Mutational analysis of an antibody Fv against a GAF domain-containing protein

The starting design is an antibody Fv whose heavy chain (HC) and light chain (LC) variable domains sit across helices and loops of a GAF domain-containing protein from Alteromonadaceae. All structures and binding effects described here are inferred by computation, not observed.

Target sequence: MLSKSPISTSLLTKQQLLSVIDAQTEIIRKHLNPTQIMERMAELASDLTFASGGVVELAEGDEMVYMAATGLARNNIGLRLKANTSLSGLCIQKGQVLNCQDANTDNRVDAEACERVGLRSMLVVPLQTDGQLVGVLKVFSAKTNAFDDVDVQILQLIASVISAAIASGGAR

Starting design: VH: QVQLVESGGGLIQPGGSLRLSCAVSGFTISDYFMTWVRQAPGKGLEWVSVINLRGYTRYADSVVGRFTISRDNSKNTLYLQMNSLRAEDTAVYYCASENVLLSGGEYLAYWGQGTLVTVSS VL: DIQMTQSPSTLSASVGDRVTITCRASQSIYNNLAWYQQKPGKAPKLLIYDASKLYSGVPSRFSGSGSGTEFTLTISSLQPDDFATYYCQQEGSYRRYTFGQGTKVDIK

Predicted complex (target, then binder):
Amino acid sequence: MLSKSPISTSLLTKQQLLSVIDAQTEIIRKHLNPTQIMERMAELASDLTFASGGVVELAEGDEMVYMAATGLARNNIGLRLKANTSLSGLCIQKGQVLNCQDANTDNRVDAEACERVGLRSMLVVPLQTDGQLVGVLKVFSAKTNAFDDVDVQILQLIASVISAAIASGGAR
Amino acid sequence: QVQLVESGGGLIQPGGSLRLSCAVSGFTISDYFMTWVRQAPGKGLEWVSVINLRGYTRYADSVVGRFTISRDNSKNTLYLQMNSLRAEDTAVYYCASENVLLSGGEYLAYWGQGTLVTVSS
Amino acid sequence: DIQMTQSPSTLSASVGDRVTITCRASQSIYNNLAWYQQKPGKAPKLLIYDASKLYSGVPSRFSGSGSGTEFTLTISSLQPDDFATYYCQQEGSYRRYTFGQGTKVDIK
Repeated sequence: MLSKSPISTSLLTKQQLLSVIDAQTEIIRKHLNPTQIMERMAELASDLTFASGGVVELAEGDEMVYMAATGLARNNIGLRLKANTSLSGLCIQKGQVLNCQDANTDNRVDAEACERVGLRSMLVVPLQTDGQLVGVLKVFSAKTNAFDDVDVQILQLIASVISAAIASGGAR
Repeated sequence: QVQLVESGGGLIQPGGSLRLSCAVSGFTISDYFMTWVRQAPGKGLEWVSVINLRGYTRYADSVVGRFTISRDNSKNTLYLQMNSLRAEDTAVYYCASENVLLSGGEYLAYWGQGTLVTVSS
Repeated sequence: DIQMTQSPSTLSASVGDRVTITCRASQSIYNNLAWYQQKPGKAPKLLIYDASKLYSGVPSRFSGSGSGTEFTLTISSLQPDDFATYYCQQEGSYRRYTFGQGTKVDIK
């Protein structure tokens, strides 16, 4: 279960914080729908973490569905992964931030799915609306061990924006 | 053929400002992470700054708040604006590129020849 | 930041020698390590990336090994062109590159 505590931003720079604020302003000013919000936020997450791509996945039954994807994953929108064999599904099950340092040696990941996307490490944070875990925000890299505690704070902050958009407009 | 050419180095007093340029040919700089690395005389290499494909930037602690990396895509040129210069900023400054589109592209494959910045009174 | 420590700081070797340079990271960097060669007055040149992968155009006498915190650059048979300073480099998760202090390979 996700904590109700405020998201920590103590490691974030002014540039990182202002980038999230600017994206929130764009969402409001341009009246972006939930799909557009997920796309913009996946792009921002990838950019701020210097990742190879970003993904928003929503849970549908026993699967995780790529709802937005950027970078190396951009041709994989609509990809479906079994929740019970994926790190994204485990993230929802545990309600915890998960950091995969090497997809080739981490038994929590679907190695075949990671190979198709070309990723070696990833950082996954849960999306929560009305106390329910509904999806994840994920960034990934072709490098091992690409993400640290600064990146966790970035993704948690961006995930709160995505979660708010899902709650208000519905992504279905 | 890839070529990176730095310019704008010279002698400057402490507290002064200087802008370095890196003219790039052989690839489009907006497709790559672009980096500045410096080397004090007789010393090792020190990373300075990076700009990613979208223009987001990161800086070494020794220069944050004083140096600004930027680019002009129409001129295919990378810049380093250096303000509030100190004696410890004396170094040869190299621009370099990271090819993030290749598998394992975390390495600096292309380097310029460097330009010397000397900060002394 | 992750500190990178090279050893030795200098070494003397003859043409034909096997040369080994080590690089230690202050924390695990997995295989996120590159090796560079630099000659006086010249920019560094990339030799090895991902700890062990040979960059295009680099002679096969160069090889890299290691993972985690311990890494090795090996020159199997030193050539006259190989007298230079060698640097290891890690790339952290937030693109804060750290270089080792360098190892100078001098002619004996």

Numbering is sequential along each chain, and residues without an HC or LC label belong to the target. HC F33, HC V50, HC N52, HC R58 and LC R95 gather around the loop residue F50. CDR-H2 lies along the helix bearing E43, D47 and L48, while CDR-L1 and CDR-L3 meet the loop containing K143, T144 and N145. Each design carries one mutation of the template, meaning the best design so far.

1. HC T57L replaces a CDR-H2 threonine that hydrogen-bonds to Q15. The variant's affinity for the target is estimated to be lower than that of the template. No reliable binding pose emerges, so its contacts are unknown, but leucine has no hydroxyl with which to reproduce that bond.

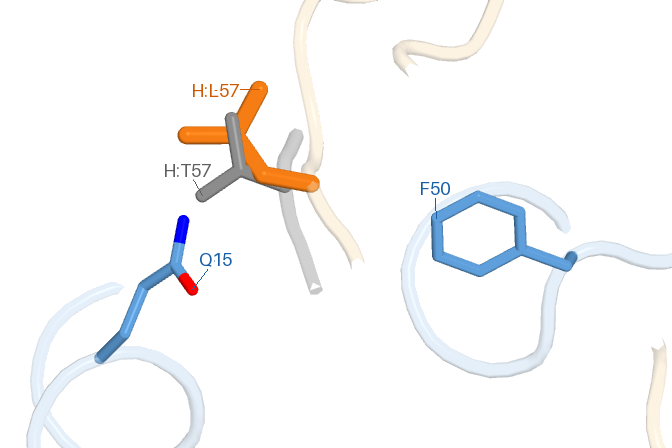
HC T57L beside Q15 and F50, with the old side chain in gray, the new one in orange and target residues in blue. Dashes in these pictures mark polar contacts in a single prediction; only those that persist from model to model count as bonds in the text.

2. HC Y56W enlarges the CDR-H2 ring that rests against D47 and L48. The variant is predicted to bind less avidly than the template. Its placement on the target is uncertain; the indole may be too bulky for this stretch of helix.

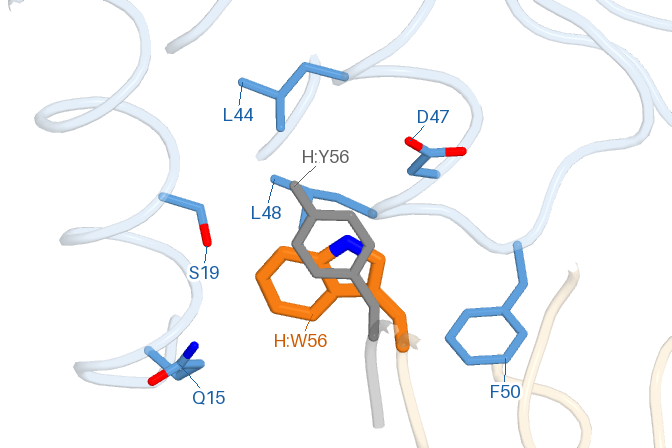
HC Y56W with nearby L44, D47, L48 and F50.

3. LC S93T adds a methyl group to a CDR-L3 serine that only grazes N145. Predicted affinity increases, and this design becomes the template. The threonine hydrogen-bonds to the N145 backbone and lies against D148, although HC V50 loses contact with F50. Branching plausibly holds the hydroxyl in a useful orientation.

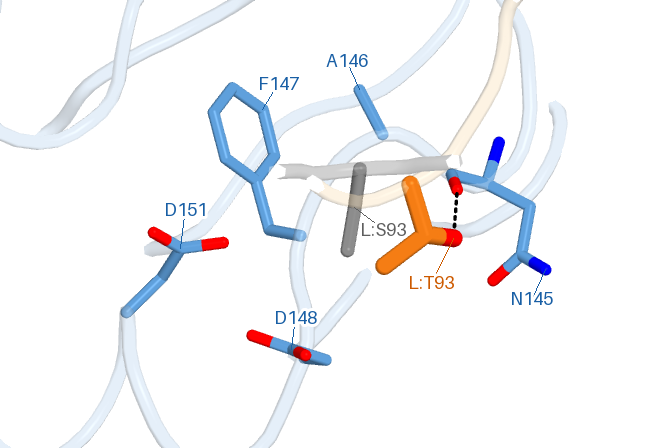
LC S93T with N145, A146, F147, D148 and D151.

4. LC T93I exchanges that hydroxyl, with its bond to the N145 backbone, for a hydrocarbon group. Affinity is estimated to fall below the template's. Isoleucine touches N145 but loses the bond and the D148 contact, and LC Y30 withdraws from Q101, D102 and T144. Branching alone therefore seems insufficient.

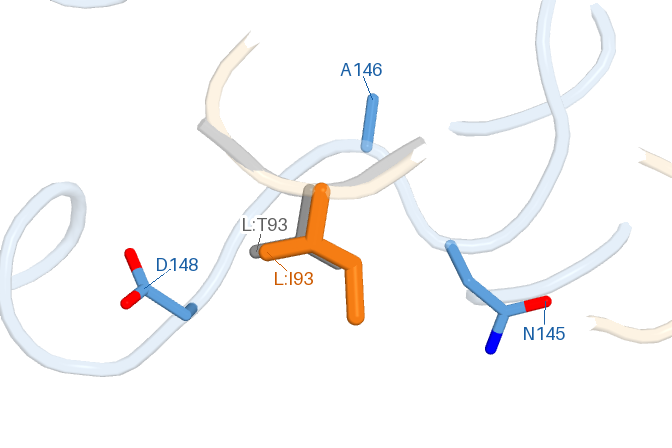
LC T93I with N145, A146 and D148.

5. LC S28M lengthens a CDR-L1 residue whose backbone bonds to N145 in the starting design but which has no persistent contact in the template. The variant is expected to bind about as well as the template, which is retained. Methionine merely brushes N145, while LC T93 and LC Y94 lose interactions with D148. The position appears peripheral.

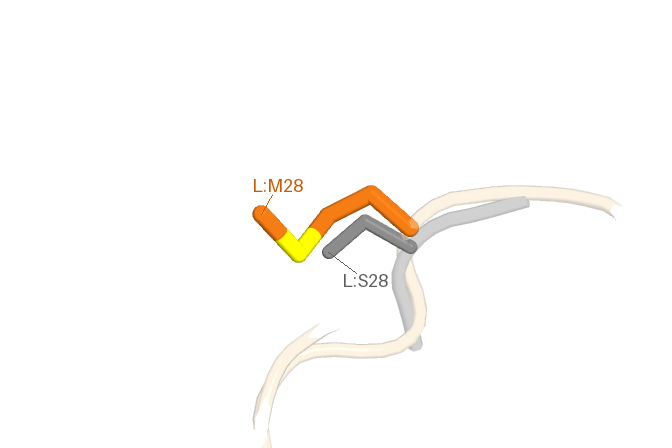
LC S28M, with no target residue near enough to be drawn.

6. HC Y56D puts a carboxylate in place of the ring, which in this template touches S19, D47, L48 and F50. Predicted affinity decreases sharply, and the complex cannot be modelled with confidence. Aspartate presumably removes nonpolar cover from L48 and F50 while bringing negative charge toward D47.

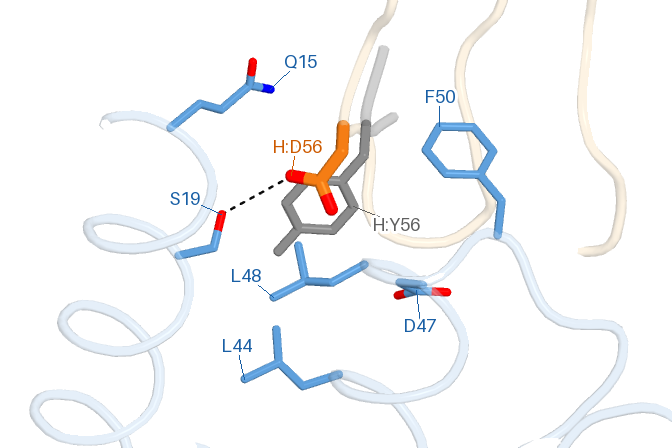
HC Y56D with S19, D47, L48 and F50.

7. HC S103P alters a CDR-H3 serine that lies just within reach of L72, V117 and G118. Affinity is estimated to be far higher than the template's, and the mutation is carried forward. Proline settles against V117, though LC R95 now approaches the similarly charged K143. The nonpolar ring suits a valine neighbor, and its restricted backbone may also steady the loop.

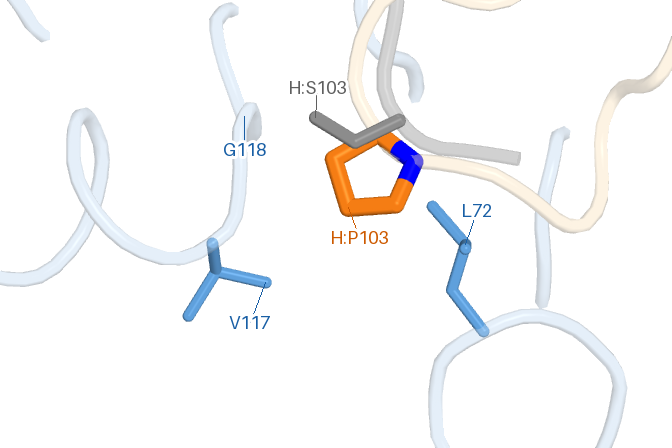
HC S103P with L72, V117 and G118.

8. HC R54N shortens and neutralizes a CDR-H2 arginine that contacts E43 and D47 and forms a salt bridge with E43. The variant is predicted to bind more avidly and becomes the template. Asparagine hydrogen-bonds to both acids, and HC V50 regains F50. A compact side chain may fit against this helix better than a long, flexible one, even at the cost of a salt bridge.

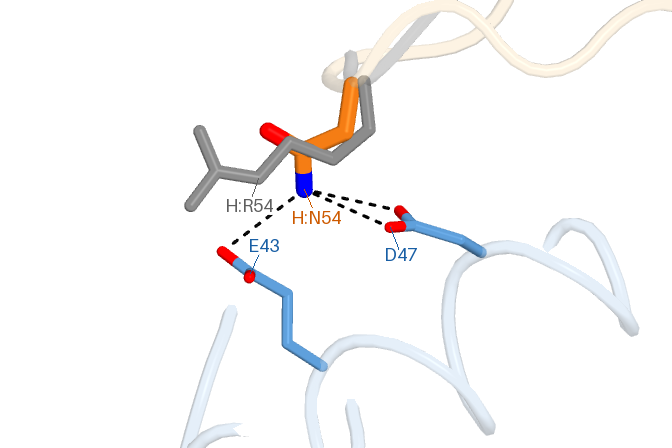
HC R54N with E43 and D47.

9. LC R95V removes a CDR-L3 arginine that lies against F50 and hydrogen-bonds to its backbone. Predicted affinity decreases greatly. Valine still touches F50 but cannot supply the bond. HC V50, HC E106 and LC Y30 also lose contacts, and a new salt bridge between LC D50 and R120 does not compensate. The arginine probably helps to position the wider interface.

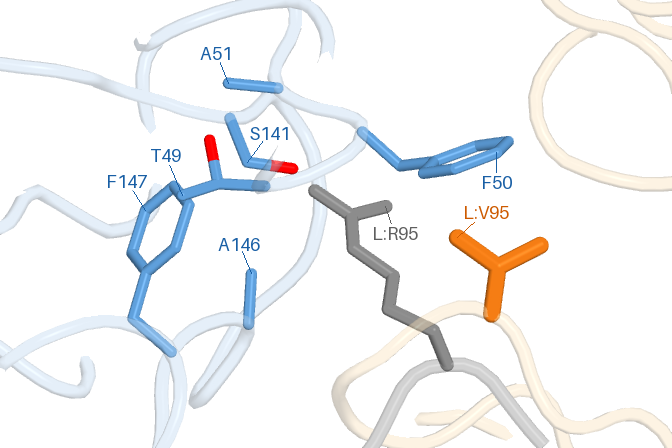
LC R95V with T49, F50, A51 and S141.

10. HC F33Y adds a hydroxyl to the CDR-H1 ring that meets F50. Affinity is estimated to be far below the template's. The F50 contact survives, and HC L101 loses G71, changes that hardly explain so large an effect. There may be no room or bonding partner for the hydroxyl.

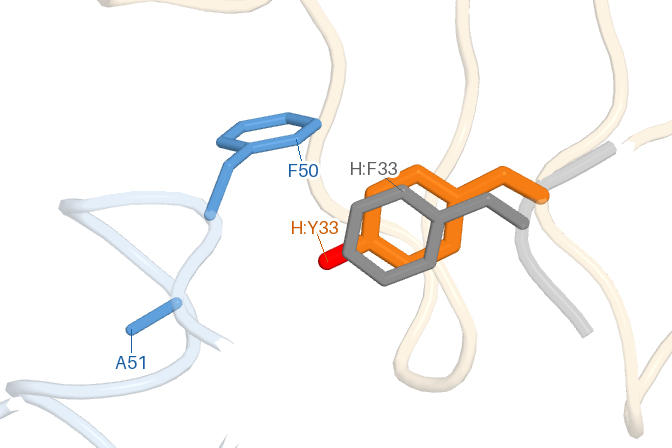
HC F33Y with F50 and A51.

11. HC Y107D substitutes an acid for a CDR-H3 tyrosine lying alongside K143. The variant is expected to bind about as well as the template and is not adopted. Aspartate forms a salt bridge with K143, but HC E106 loses its contacts with S52 and K143, and LC R95 its bond to the F50 backbone. Gains and losses appear to cancel.

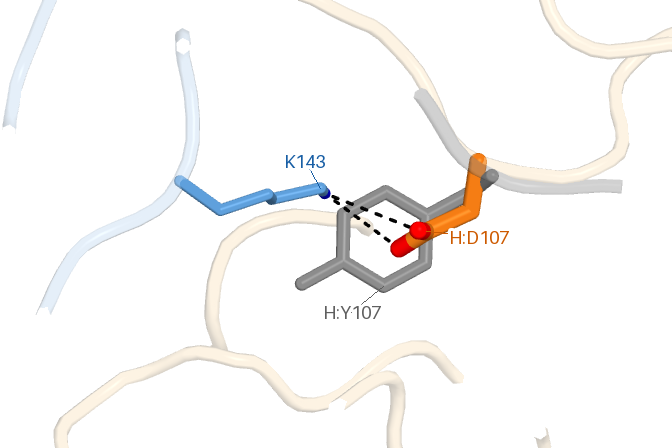
HC Y107D with K143.

12. HC N54D places a charge on the residue that hydrogen-bonds to E43 and D47. Predicted affinity matches that of the template, which is kept. Aspartate touches both acids but trades the bonds for like-charge proximity. New contacts elsewhere, HC L101 with R74, HC P103 with L72 and LC Y94 with V150, may offset this. The result also suggests that compactness matters more here than charge.

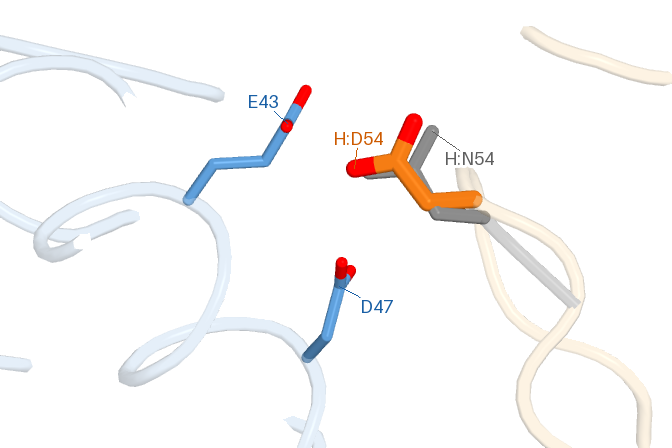
HC N54D with E43 and D47.

13. HC Y56I puts an aliphatic side chain in place of the ring covering D47, L48 and F50. Affinity is estimated to be close to the template's, and tyrosine stays. Isoleucine reaches the same residues, while HC P103 and LC Y94 gain contacts. Together with the tryptophan and aspartate variants, this suggests a need for nonpolar surface of moderate size, not necessarily aromatic.

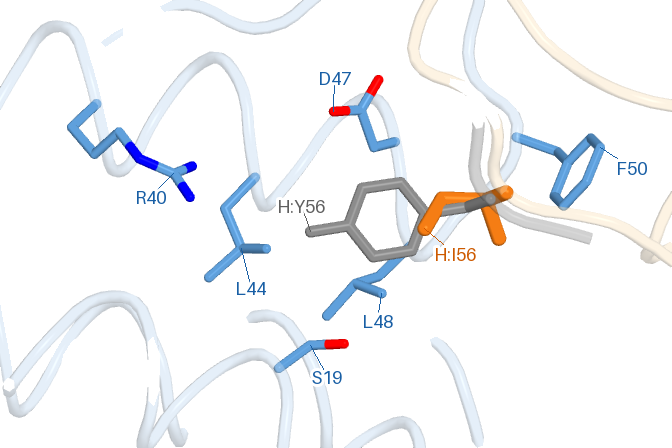
HC Y56I with L44, D47, L48 and F50.

14. HC F33E replaces the phenyl ring beside F50 with an acid. The variant is predicted to bind far less avidly than the template. Glutamate still reaches F50, but HC L101 loses G71 and HC E106 its bond to S52. Placing a charge in this nonpolar cluster is probably costly.

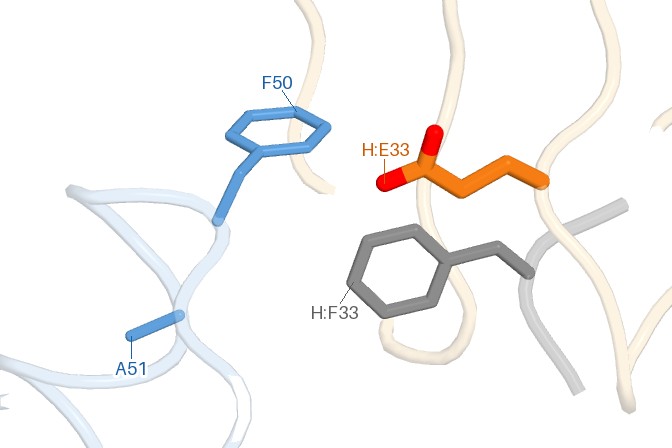
HC F33E with F50 and A51.

15. LC T93E lengthens and charges the threonine, which in the current template only skims N145. Predicted affinity decreases steeply. Glutamate finds no stable partner, and contacts of HC V50 with F50 and LC Y30 with Q101 disappear. Repulsion from nearby D148 and excess length are plausible causes.

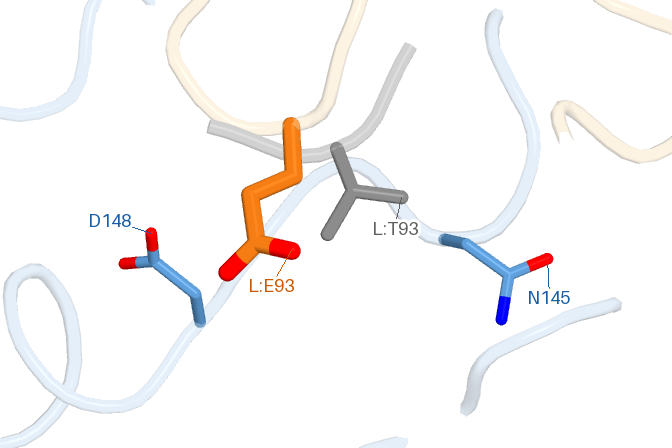
LC T93E with N145 and D148.

16. HC F33M offers F50 a flexible, nonpolar side chain instead of a ring. Affinity is estimated to be lower than the template's, though the loss is smaller than with tyrosine or glutamate. Methionine keeps the F50 contact, while LC N32 loses K143. The site seems to prefer nonpolar character, and the flat phenyl shape above all.

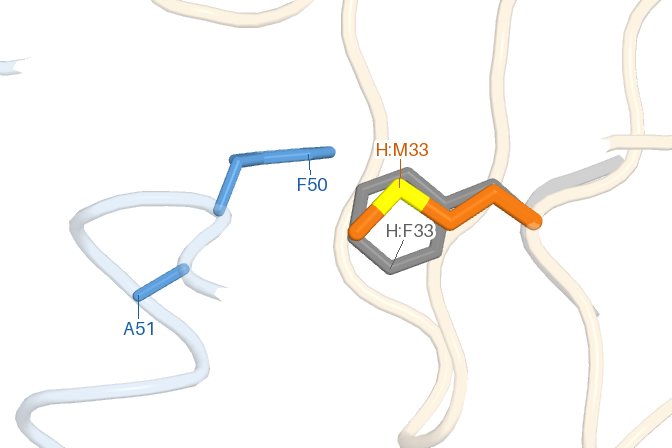
HC F33M with F50 and A51.

The best design overall is design 8, which combines LC S93T, HC S103P and HC R54N. Its interface is modelled with confidence, and it is predicted to bind far better than the starting design.

Final design: VH: QVQLVESGGGLIQPGGSLRLSCAVSGFTISDYFMTWVRQAPGKGLEWVSVINLNGYTRYADSVVGRFTISRDNSKNTLYLQMNSLRAEDTAVYYCASENVLLPGGEYLAYWGQGTLVTVSS VL: DIQMTQSPSTLSASVGDRVTITCRASQSIYNNLAWYQQKPGKAPKLLIYDASKLYSGVPSRFSGSGSGTEFTLTISSLQPDDFATYYCQQEGTYRRYTFGQGTKVDIK

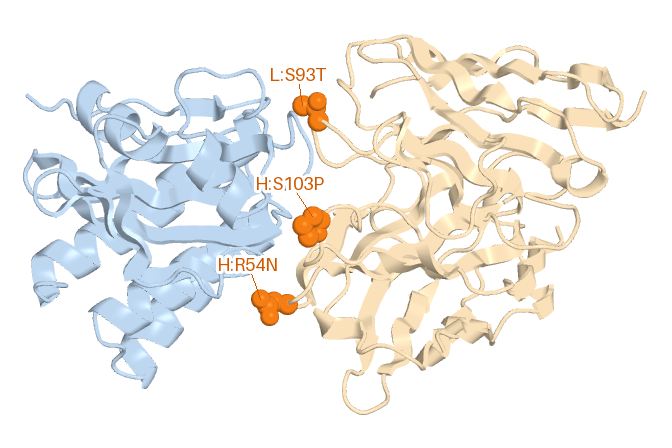
The final complex, with the target in pale blue, the binder in pale orange and side chains that differ from the start as orange spheres.

For this target, the predictions favor an interface centered on F50, with phenylalanine at HC 33 and arginine at LC 95 to bond to the F50 backbone. Along the adjoining helix, they favor a compact polar residue at HC 54, facing E43 and D47, tyrosine or isoleucine at HC 56, and threonine over leucine at HC 57. Proline is preferred to serine at HC 103, near V117, and threonine is the best residue tried at LC 93, near N145. In the final model, HC R58 pairs with D151, LC D50 with K143, and LC Y30 and LC N32 engage T144, although these binder positions are untested.

The predictions disfavor polar groups at HC 33, tryptophan or an acid at HC 56, isoleucine or glutamate at LC 93, and valine at LC 95. Extra reach at LC 28 and an added salt bridge at HC 107 bring no expected gain, so a new contact is best judged alongside those it displaces.